The target was an Immunity protein 40 domain-containing protein from Gammaproteobacteria, possibly a single domain of it: MNNLLELYARCGKTLLDIGINEAALPISKIDEAINLFKKNNLLILGGDVYKKGSEGGFEFIYASWSYDSNDIQESILVARDYLEKFKEQDFYVVFVIKLLNHK

The starting binder was a nanobody: QVQLQESGGGLVQAGGSLRLSCTYSGQTSDVYGVGWFRQAPGKERETVATINILLGIAQYADAVKGRFTISRDNAKDTVYLEMNSLKPEDTAVYYCASRPYSSGPREFDNWGQGTQVTVSS

Structure prediction before any mutation:
């Protein structure tokens, strides 16, 4: 958990200026993030992709995915498959994650 | 359904401090995030700060950065807003609201009743 918080503190970007109450990670940090989600038994329910524009603000590109089941490994594969097409450094990702064994 | 109750509002002089509390109950495992919002008379409601419950990642409006701190205590299902260096323009009704895992990133679906904060000059 602490390593995941440190990743967001180091690399996370607020989206509040476009009305989104989330922090996004640069696409270059996706592998590190997913490895930390797996290590902490976190289910990836989905996410959204944003692009950082030339004037430094974030843009809606209407790219999102969801995963509607409860298999952590499958949720990772779904996320990686969706995100593979976003390879440029100006893409940023919001993840929606959940602790699977919380009741 | 999730129910939220704010407390800690009141009258304070400029430069003073207050701590607001928001306790949520009901289907609390469904709470993805909690936010503090405020609305002054004749103005639109605005975001003050939000927090992700699982990770504790916080976001702040520019107007409150460095002065306000949002935090959570998951053992008590409570989110706090510590407000320091208060200014008259911080005067508003403060609402807490929760966002479930099923809602979109802009949608806070469950709202408290609000607590008045008044900052005198």
């Amino acid at each position: 958990m602490n390593n995941l918080l440190e990743l967001y503190a180091r690399c996370g970007k607020t989206l509040l200026d476009i009305g989104i109450n989330e922090a996004a990670l640069p696409i270059s940090k996706i592998d590190e993030a997913i490895n930390l989600f797996k290590k902490n038994n976190l289910l990836i329910l989905g996410g959204d992709v944003y692009k950082k524009g030339s004037e430094g603000g974030f843009e809606f590109i209407y790219a999102s995915w969801s995963y509607d089941s409860n298999d952590i490994q499958e949720s990772i594969l779904v996320a990686r498959d969706y995100l593979e097409k976003f390879k440029e450094q100006d893409f940023y990702v919001v993840f929606v994650i959940k602790l699977l064994n919380h009741k | 359904q999730v129910q939220l109750q704010e407390s800690g509002g009141g009258l304070v002089q400029a430069g003073g401090s207050l701590r607001l509390s928001c306790t949520y109950s009901g289907q609390t495992s469904d709470v993805y995030g909690v936010g503090w919002f405020r609305q002054a008379p004749g103005k639109e409601r605005e975001t003050v700060a939000t927090i992700n419950i699982l990770l504790g990642i916080a976001q702040y409006a520019d107007a409150v950065k460095g002065r306000f701190t949002i935090s959570r205590d998951n053992a008590k299902d409570t989110v706090y807003l510590e407000m320091n260096s208060l200014k008259p323009e911080d005067t508003a009704v403060y609402y807490c609201a929760s966002r479930p895992y099923s809602s979109g990133p802009r949608e806070f679906d469950n709202w408290g009743q609000g607590t008045q904060v008044t900052v005198s000059s």

The site spanned the target's helix bearing Leu4 and Tyr8, a loop running through Leu16, Asn21 and Glu22, and strand residues including Leu45, Val96, Ile97 and Lys98. All three CDRs of the nanobody faced this surface. Numbering is sequential along each chain and follows no antibody scheme. Every structure and binding effect described here was computed, and none was measured. Each mutant was built on and compared with the template, meaning the best design so far.

## Mutant 1

Gln59Leu, in CDR2, gave a large predicted gain in binding. The glutamine had hydrogen-bonded to target Thr14 and lain against Thr14, Leu16, Glu22 and Ala23. Leucine gave up the bond and the Ala23 contact, kept the other packing and reached target Asn21. A compact nonpolar side chain probably suited the neighborhood of Leu16 better than an amide, which is costly to strip of water. This mutant became the template.

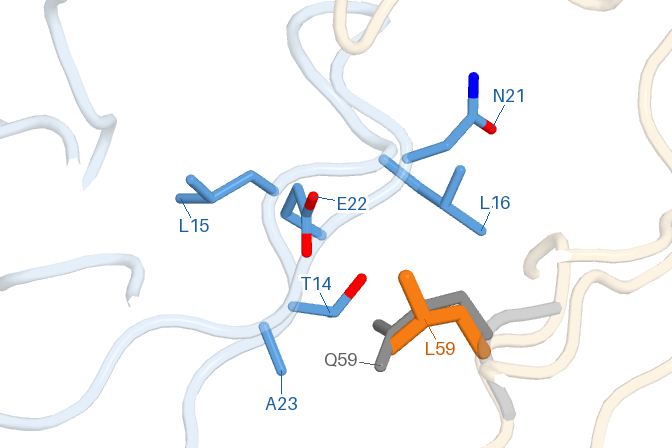
Gln59Leu near target Thr14, Leu16, Asn21 and Glu22, with the old side chain in gray, the new one in orange and target residues in blue. The close-ups each come from a single predicted structure, whose polar contacts are dashed; a bond that most other predictions lack is treated as absent in the text.

## Mutant 2

Leu54Val and Ile57Tyr in CDR2, with Arg106Gln in CDR3, were predicted to diminish binding. Leu54 had covered target Met1, Ile97, Lys98 and Leu99, whereas the shorter valine reached only Ile97. Gln106 lacked the arginine's hydrogen bond to the target's Ile18 backbone. Tyr57 added contacts with target Ala23 and Glu22, including a hydrogen bond to the latter, while binder Tyr32 traded Glu22 for bonds to the target strand's backbone. The losses apparently outweighed the additions, and the edits were dropped.

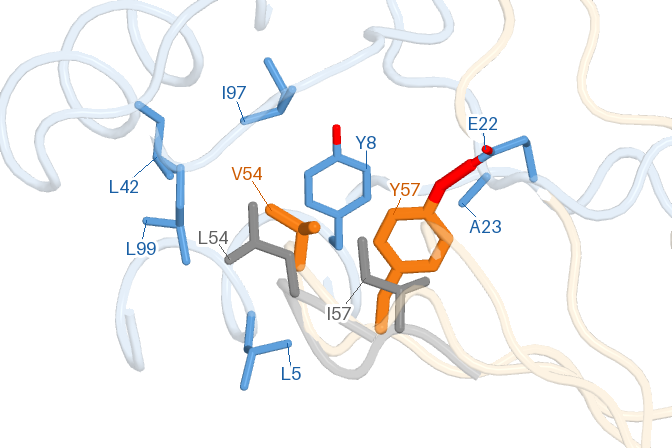
Leu54Val and Ile57Tyr with target Tyr8, Glu22, Ala23, Ile97 and Leu99.

## Mutant 3

With Ile53Trp, Leu55Phe and Arg106Ser, the nanobody was far less likely to bind, by the model, and could not be placed reliably on the target. In the template, Ile53 had made no lasting contact, Leu55 had rested on target Leu4 and Ile97, and Arg106 had engaged target Ile18 and Ile20. The larger rings may have crowded CDR2, but their effect could not be separated from the loss of the arginine.

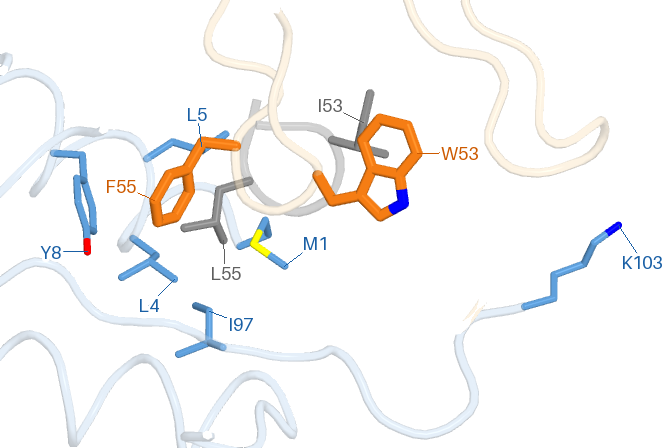
Leu55Phe and Ile53Trp with target Met1, Leu4, Tyr8 and Ile97.

## Mutant 4

The CDR2 edits Asn52Ile, Ile57Phe and Ala58Pro were together predicted to stabilize the complex. Asn52 had made no stable contact, but isoleucine settled against target Glu22 and Ala23. Ile57 had touched only target Tyr8, and phenylalanine extended across Gly12, Lys13, Thr14 and Ala23 as well. Position 58 stayed off the target. Nearby, binder Thr47 met target Leu16, Thr50 hydrogen-bonded to target Asn21, and Leu55 reached target Tyr8. Broader nonpolar coverage plausibly explained the gain, and all three edits entered the template.

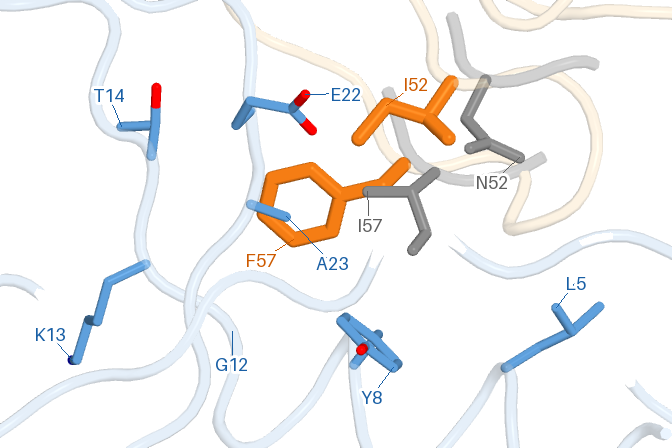
Ile57Phe and Asn52Ile with target Tyr8, Gly12, Lys13, Thr14, Glu22 and Ala23.

## Mutant 5

A large predicted loss followed Leu55Trp, Tyr101Trp and Arg106Lys, and no dependable binding pose emerged. Leu55 had fitted among target Leu4, Tyr8 and Ile97. In CDR3, Tyr101 had lain on target Leu45, Val96 and Lys98 and hydrogen-bonded to the Ile97 backbone, while Arg106 only grazed target Tyr50. Tryptophan may have been too bulky for either occupied patch. The template was kept.

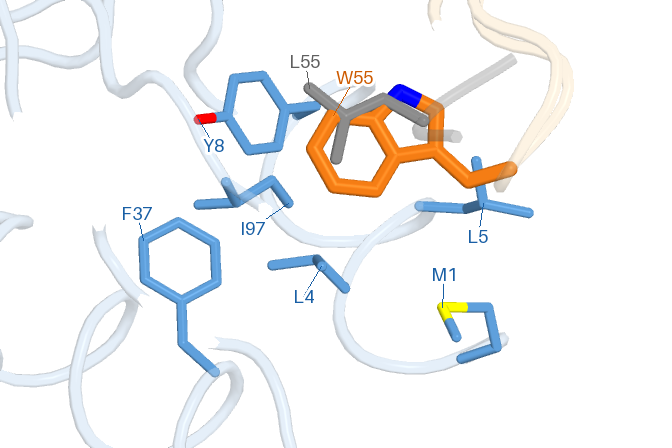
Leu55Trp with target Leu4, Leu5, Tyr8 and Ile97.

## Mutant 6

Leu54Gln alone was predicted to destabilize the complex severely. Glutamine hydrogen-bonded to the backbone of target Leu99 but abandoned the leucine's contacts with Met1, Ile97 and Lys98. The nanobody shifted, and the bonds from binder Tyr32 to target Glu22 and from binder Thr50 to target Asn21 broke. As valine had also suggested, this patch seemed to need a nonpolar side chain with leucine's reach.

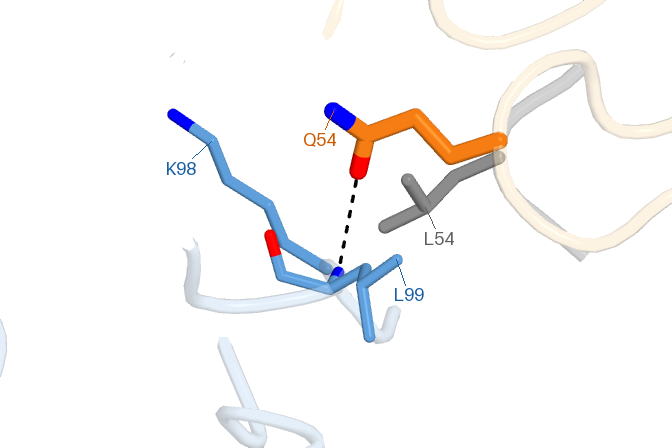
Leu54Gln beside target Lys98 and Leu99, with the old binder laid onto the new pose.

## Mutant 7

Ser102Gly, in CDR3, was predicted to diminish binding sharply. The serine had had no persistent target contact, and glycine merely brushed target Val96, while binder Thr50 gained packing against target Asn21. These contacts did not explain the loss, and the edit was set aside.

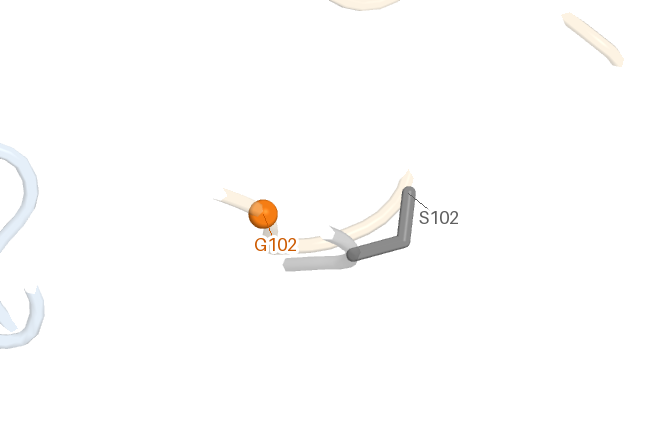
Ser102Gly, with no target residue close enough to be drawn.

## Mutant 8

Tyr32Leu, in CDR1, left predicted binding essentially unchanged. The tyrosine had hydrogen-bonded to target Glu22 and packed against Glu22 and Val96, whereas leucine kept only a faint touch on Val96. The bond therefore seemed to add little, perhaps because binder Arg99 already paired with Glu22. The template retained tyrosine.

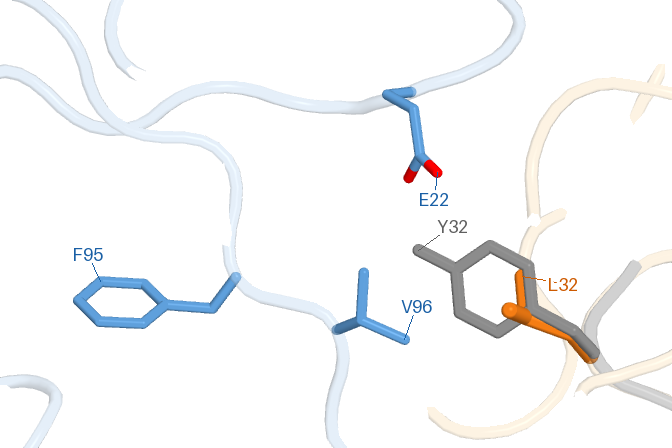
Tyr32Leu with target Glu22, Phe95 and Val96.

## Mutant 9

Tyr101Met with Arg106Pro made the nanobody much less likely to bind, by the model, and left its position uncertain. Methionine offered neither the flat ring nor the hydroxyl with which tyrosine could engage the target strand around Ile97. Arg106 had made only a marginal contact, but proline could have distorted the CDR3 backbone. Either edit might have been responsible, and neither was kept.

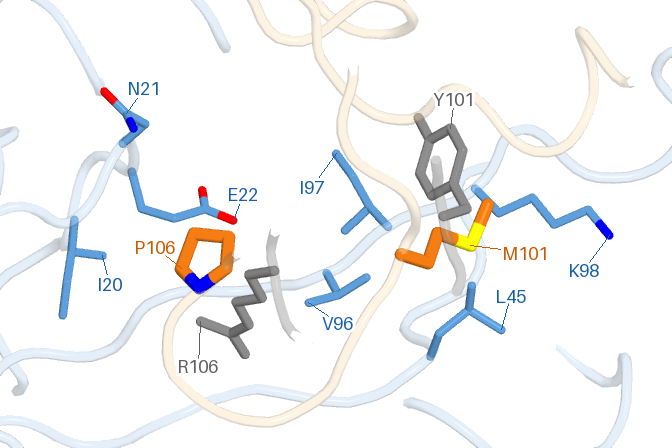
Tyr101Met and Arg106Pro with target Ile20, Asn21, Leu45, Val96, Ile97 and Lys98.

## Mutant 10

The conservative CDR3 edit Arg99Lys produced a large predicted loss. Lysine preserved both the salt bridge to target Glu22 and the hydrogen bond to the Asn21 backbone. However, binder Thr47 left target Leu16, and Thr50 lost its bond to target Asn21. Arginine's broad, planar guanidinium group may have held this region in a geometry that charge alone could not, so it stayed.

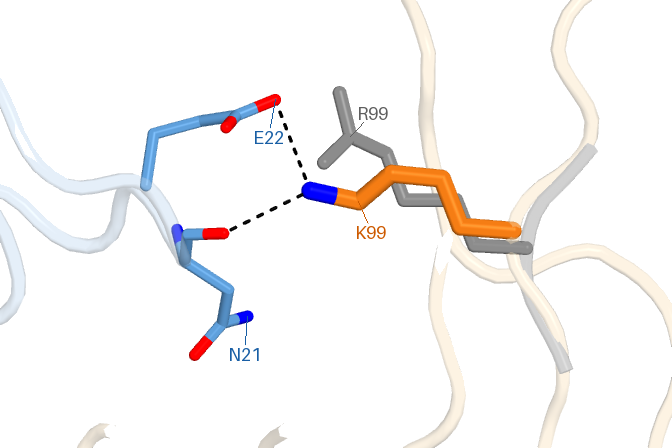
Arg99Lys with target Asn21 and Glu22.

## Mutant 11

Ser29Tyr in CDR1 and Phe108Ile in CDR3 were predicted to destabilize the complex markedly. Position 29 remained peripheral, skimming target Lys98 and now also Asn101. Phe108 had packed against target Asn21, which isoleucine scarcely reached. Binder Thr50, Ile52 and Phe57 also lost contacts with the target loop. The ring at 108 may have supported that wider arrangement, although it was not tested alone.

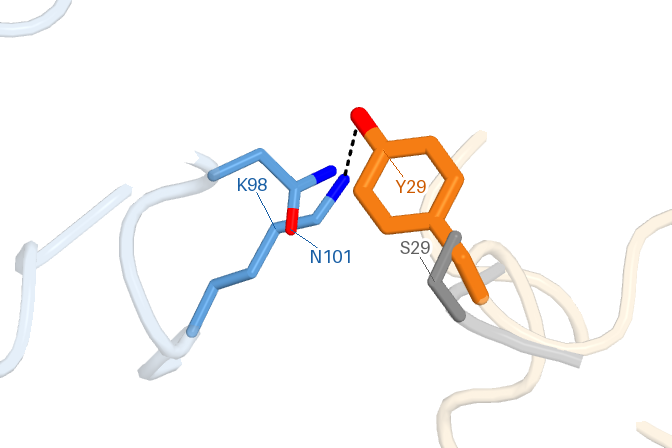
Ser29Tyr with target Lys98 and Asn101.

## Mutant 12

Combining Arg106Lys with Phe108Leu was predicted to diminish binding greatly. Neither new side chain held a target contact, so the phenylalanine's packing on target Asn21 disappeared along with the arginine's slight touch on target Tyr50. Binder Thr50 again lost its hydrogen bond, and Thr47 and Ile52 lost packing. The pattern resembled the previous mutant, consistent with a role for Phe108, and the template stood.

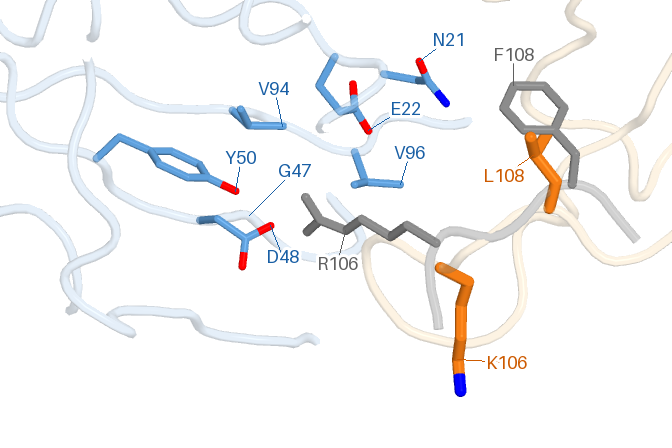
Arg106Lys and Phe108Leu with target Asn21, Glu22, Tyr50 and Val96.

## Mutant 13

Phe57Ile, Leu59Gln and Arg99Ser together brought a steep predicted loss. Ile57 retreated to target Tyr8 alone, Ser99 lost the arginine's links to target Asn21 and Glu22, and binder Ile52 came away from the target. Gln59 hydrogen-bonded to target Thr14 and the backbone of Leu15 and Glu22. Those extra bonds evidently did not make up for the missing packing and salt bridge.

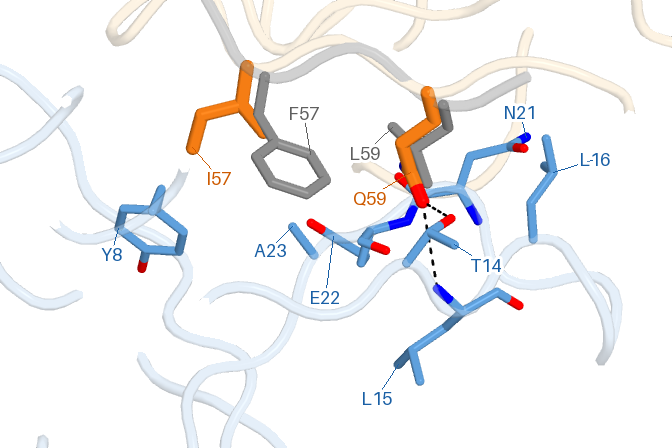
Leu59Gln and Phe57Ile with target Tyr8, Thr14, Leu15, Leu16 and Glu22.

## Mutant 14

Pro100Glu with Ser102Gly, both in CDR3, was predicted to boost binding. Neither position held a steady target contact before or after, so the contacts offered no explanation. Because Ser102Gly alone had been strongly unfavorable on the same template, its effect depended on the residue at 100, perhaps through loop conformation. Pro100Glu was not tested alone. Both edits joined the template.

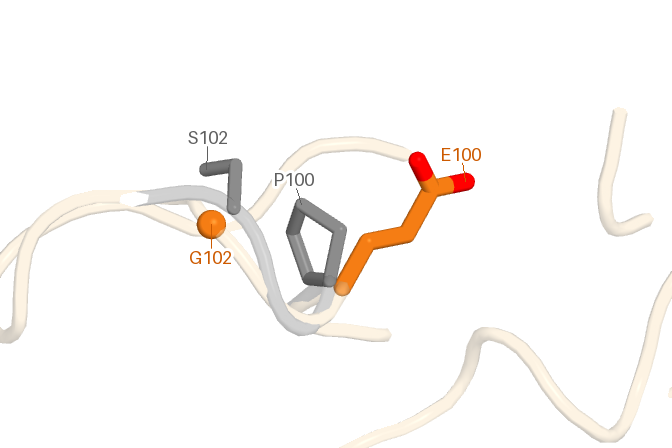
Pro100Glu and Ser102Gly, with no target residue near enough to be drawn.

## Mutant 15

Ile52Thr left the nanobody far less likely to bind, by the model. The smaller, more polar threonine lost the isoleucine's packing on target Glu22 and Ala23. Binder Phe57 also lost target Gly12 and Lys13, and Arg99 lost its bond to the target's Asn21 backbone. Like asparagine earlier, threonine did not engage this spot, suggesting that nonpolar bulk here helped seat the neighbors. Isoleucine was retained.

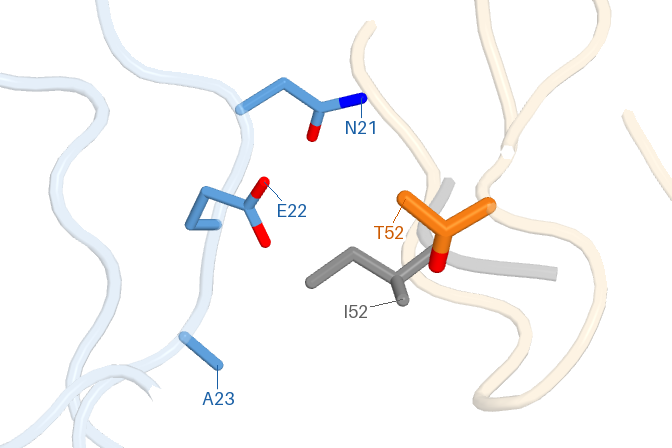
Ile52Thr with target Asn21, Glu22 and Ala23.

## Mutant 16

Tyr32Leu, Tyr101Leu and Phe108Met were predicted to destabilize the complex greatly, with no trustworthy pose. The replaced rings had contacted target Glu22 and Val96, the strand around Ile97, and Asn21, respectively. Since Tyr32Leu had been neutral on an earlier template, the CDR3 edits were the likelier causes.

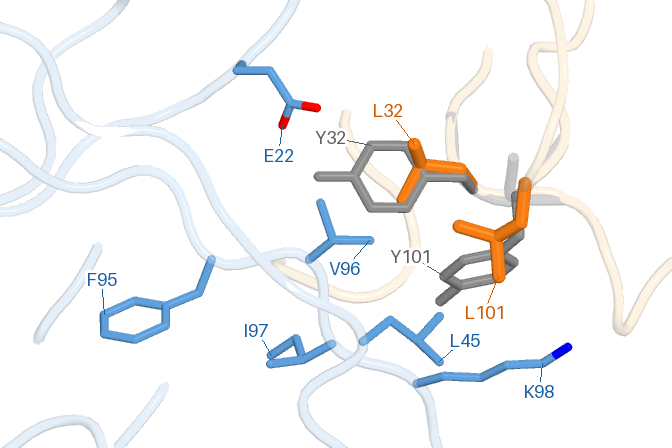
Tyr101Leu and Tyr32Leu with target Glu22, Leu45, Val96 and Ile97, the variant laid onto the earlier design's pose.

## Mutant 17

A large predicted loss accompanied Leu55Ile, Phe57Tyr and Leu59Tyr. Each new side chain covered less of the target: Ile55 lost Ile97, Tyr57 lost Gly12, Lys13 and Thr14, and Tyr59 lost Asn21 and Glu22. Binder Thr47 and Thr50 also gave up their packing and hydrogen bond, respectively. CDR2 seemed sensitive to shape, even among chemically similar residues, and the edits were discarded.

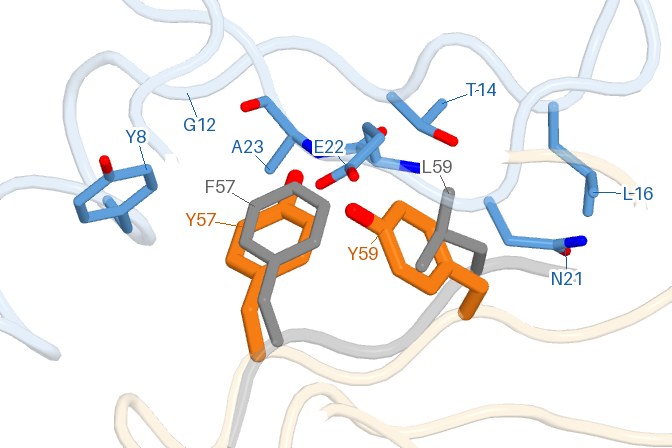
Phe57Tyr and Leu59Tyr with target Tyr8, Gly12, Thr14, Leu16, Asn21 and Glu22.

## Mutant 18

Leu59Phe with Tyr101Asp was predicted to diminish binding severely, and the complex had no well-defined pose. Phenylalanine may have overfilled the leucine's place between target Thr14, Leu16, Asn21 and Glu22. Aspartate put a short, charged group where a ring had covered target Leu45 and Val96, which would be costly to bury. Neither edit was carried forward.

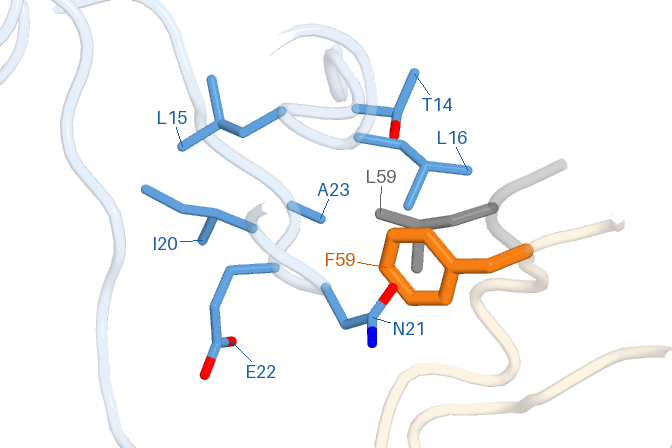
Leu59Phe with target Thr14, Leu16, Asn21 and Glu22.

## Mutant 19

Phe57Trp and Arg106Thr made binding much less likely, by the model. Tryptophan kept most of the phenylalanine's packing and added hydrogen bonds to target Thr14 and Asn21. In this template, Arg106 had bonded to the target's Ile18 backbone and lain along Gly19 and Ile20, but threonine only grazed Ile20. Binder Asp30 gained a salt bridge to target Lys98, while Thr47, Ile52 and Leu54 each lost packing. The new polar contacts apparently did not compensate, and the template was kept.

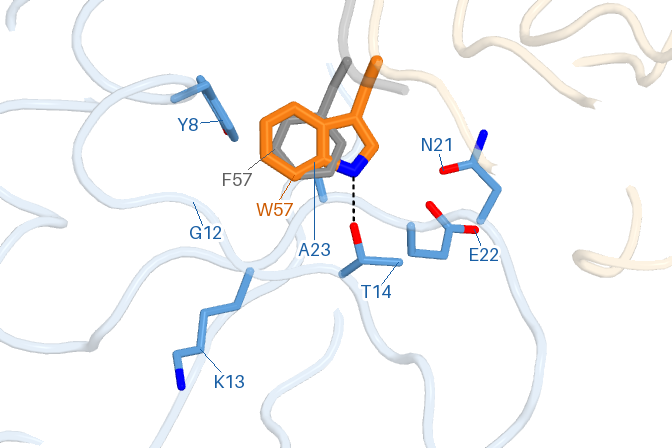
Phe57Trp with target Tyr8, Gly12, Lys13, Thr14, Asn21 and Ala23.

## Final design

The best design was mutant 14, which carried Asn52Ile, Ile57Phe, Ala58Pro, Gln59Leu, Pro100Glu and Ser102Gly: QVQLQESGGGLVQAGGSLRLSCTYSGQTSDVYGVGWFRQAPGKERETVATIIILLGFPLYADAVKGRFTISRDNAKDTVYLEMNSLKPEDTAVYYCASREYGSGPREFDNWGQGTQVTVSS

It showed a large predicted gain over the starting nanobody, and its interface was modelled with confidence, although binder Asp62 lay near the like charge of target Asp17.

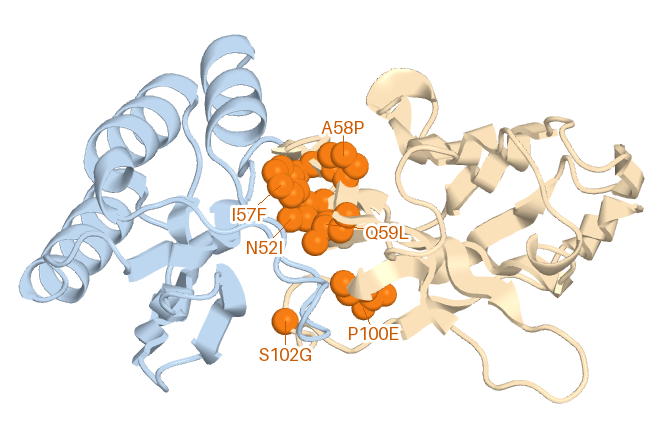
The final complex, with the target in pale blue, the binder in pale orange and the side chains that differ from the start as orange spheres.

## What the predictions favored

The predictions favored closely fitted nonpolar side chains in CDR2. Leu54 and Leu55 covered the target surface around Met1, Leu4 and Ile97, while Ile52, Phe57 and Leu59 covered Tyr8 and the loop from Gly12 to Ala23. Single edits supported positions 52, 54 and 59 most directly.

In CDR3, they favored arginine over lysine at 99, opposite target Glu22. Tyr101 on the target strand, Arg106 near target Ile20 and Phe108 on target Asn21 also appeared worth keeping, though each was changed only alongside other edits. Gly102 was favored only with Glu100, and CDR1 position 32 tolerated leucine.

The predictions argued against trading nonpolar packing for hydrogen bonds, shortening the contacting CDR2 side chains, removing the CDR3 rings, or placing larger aromatics where leucine already fitted.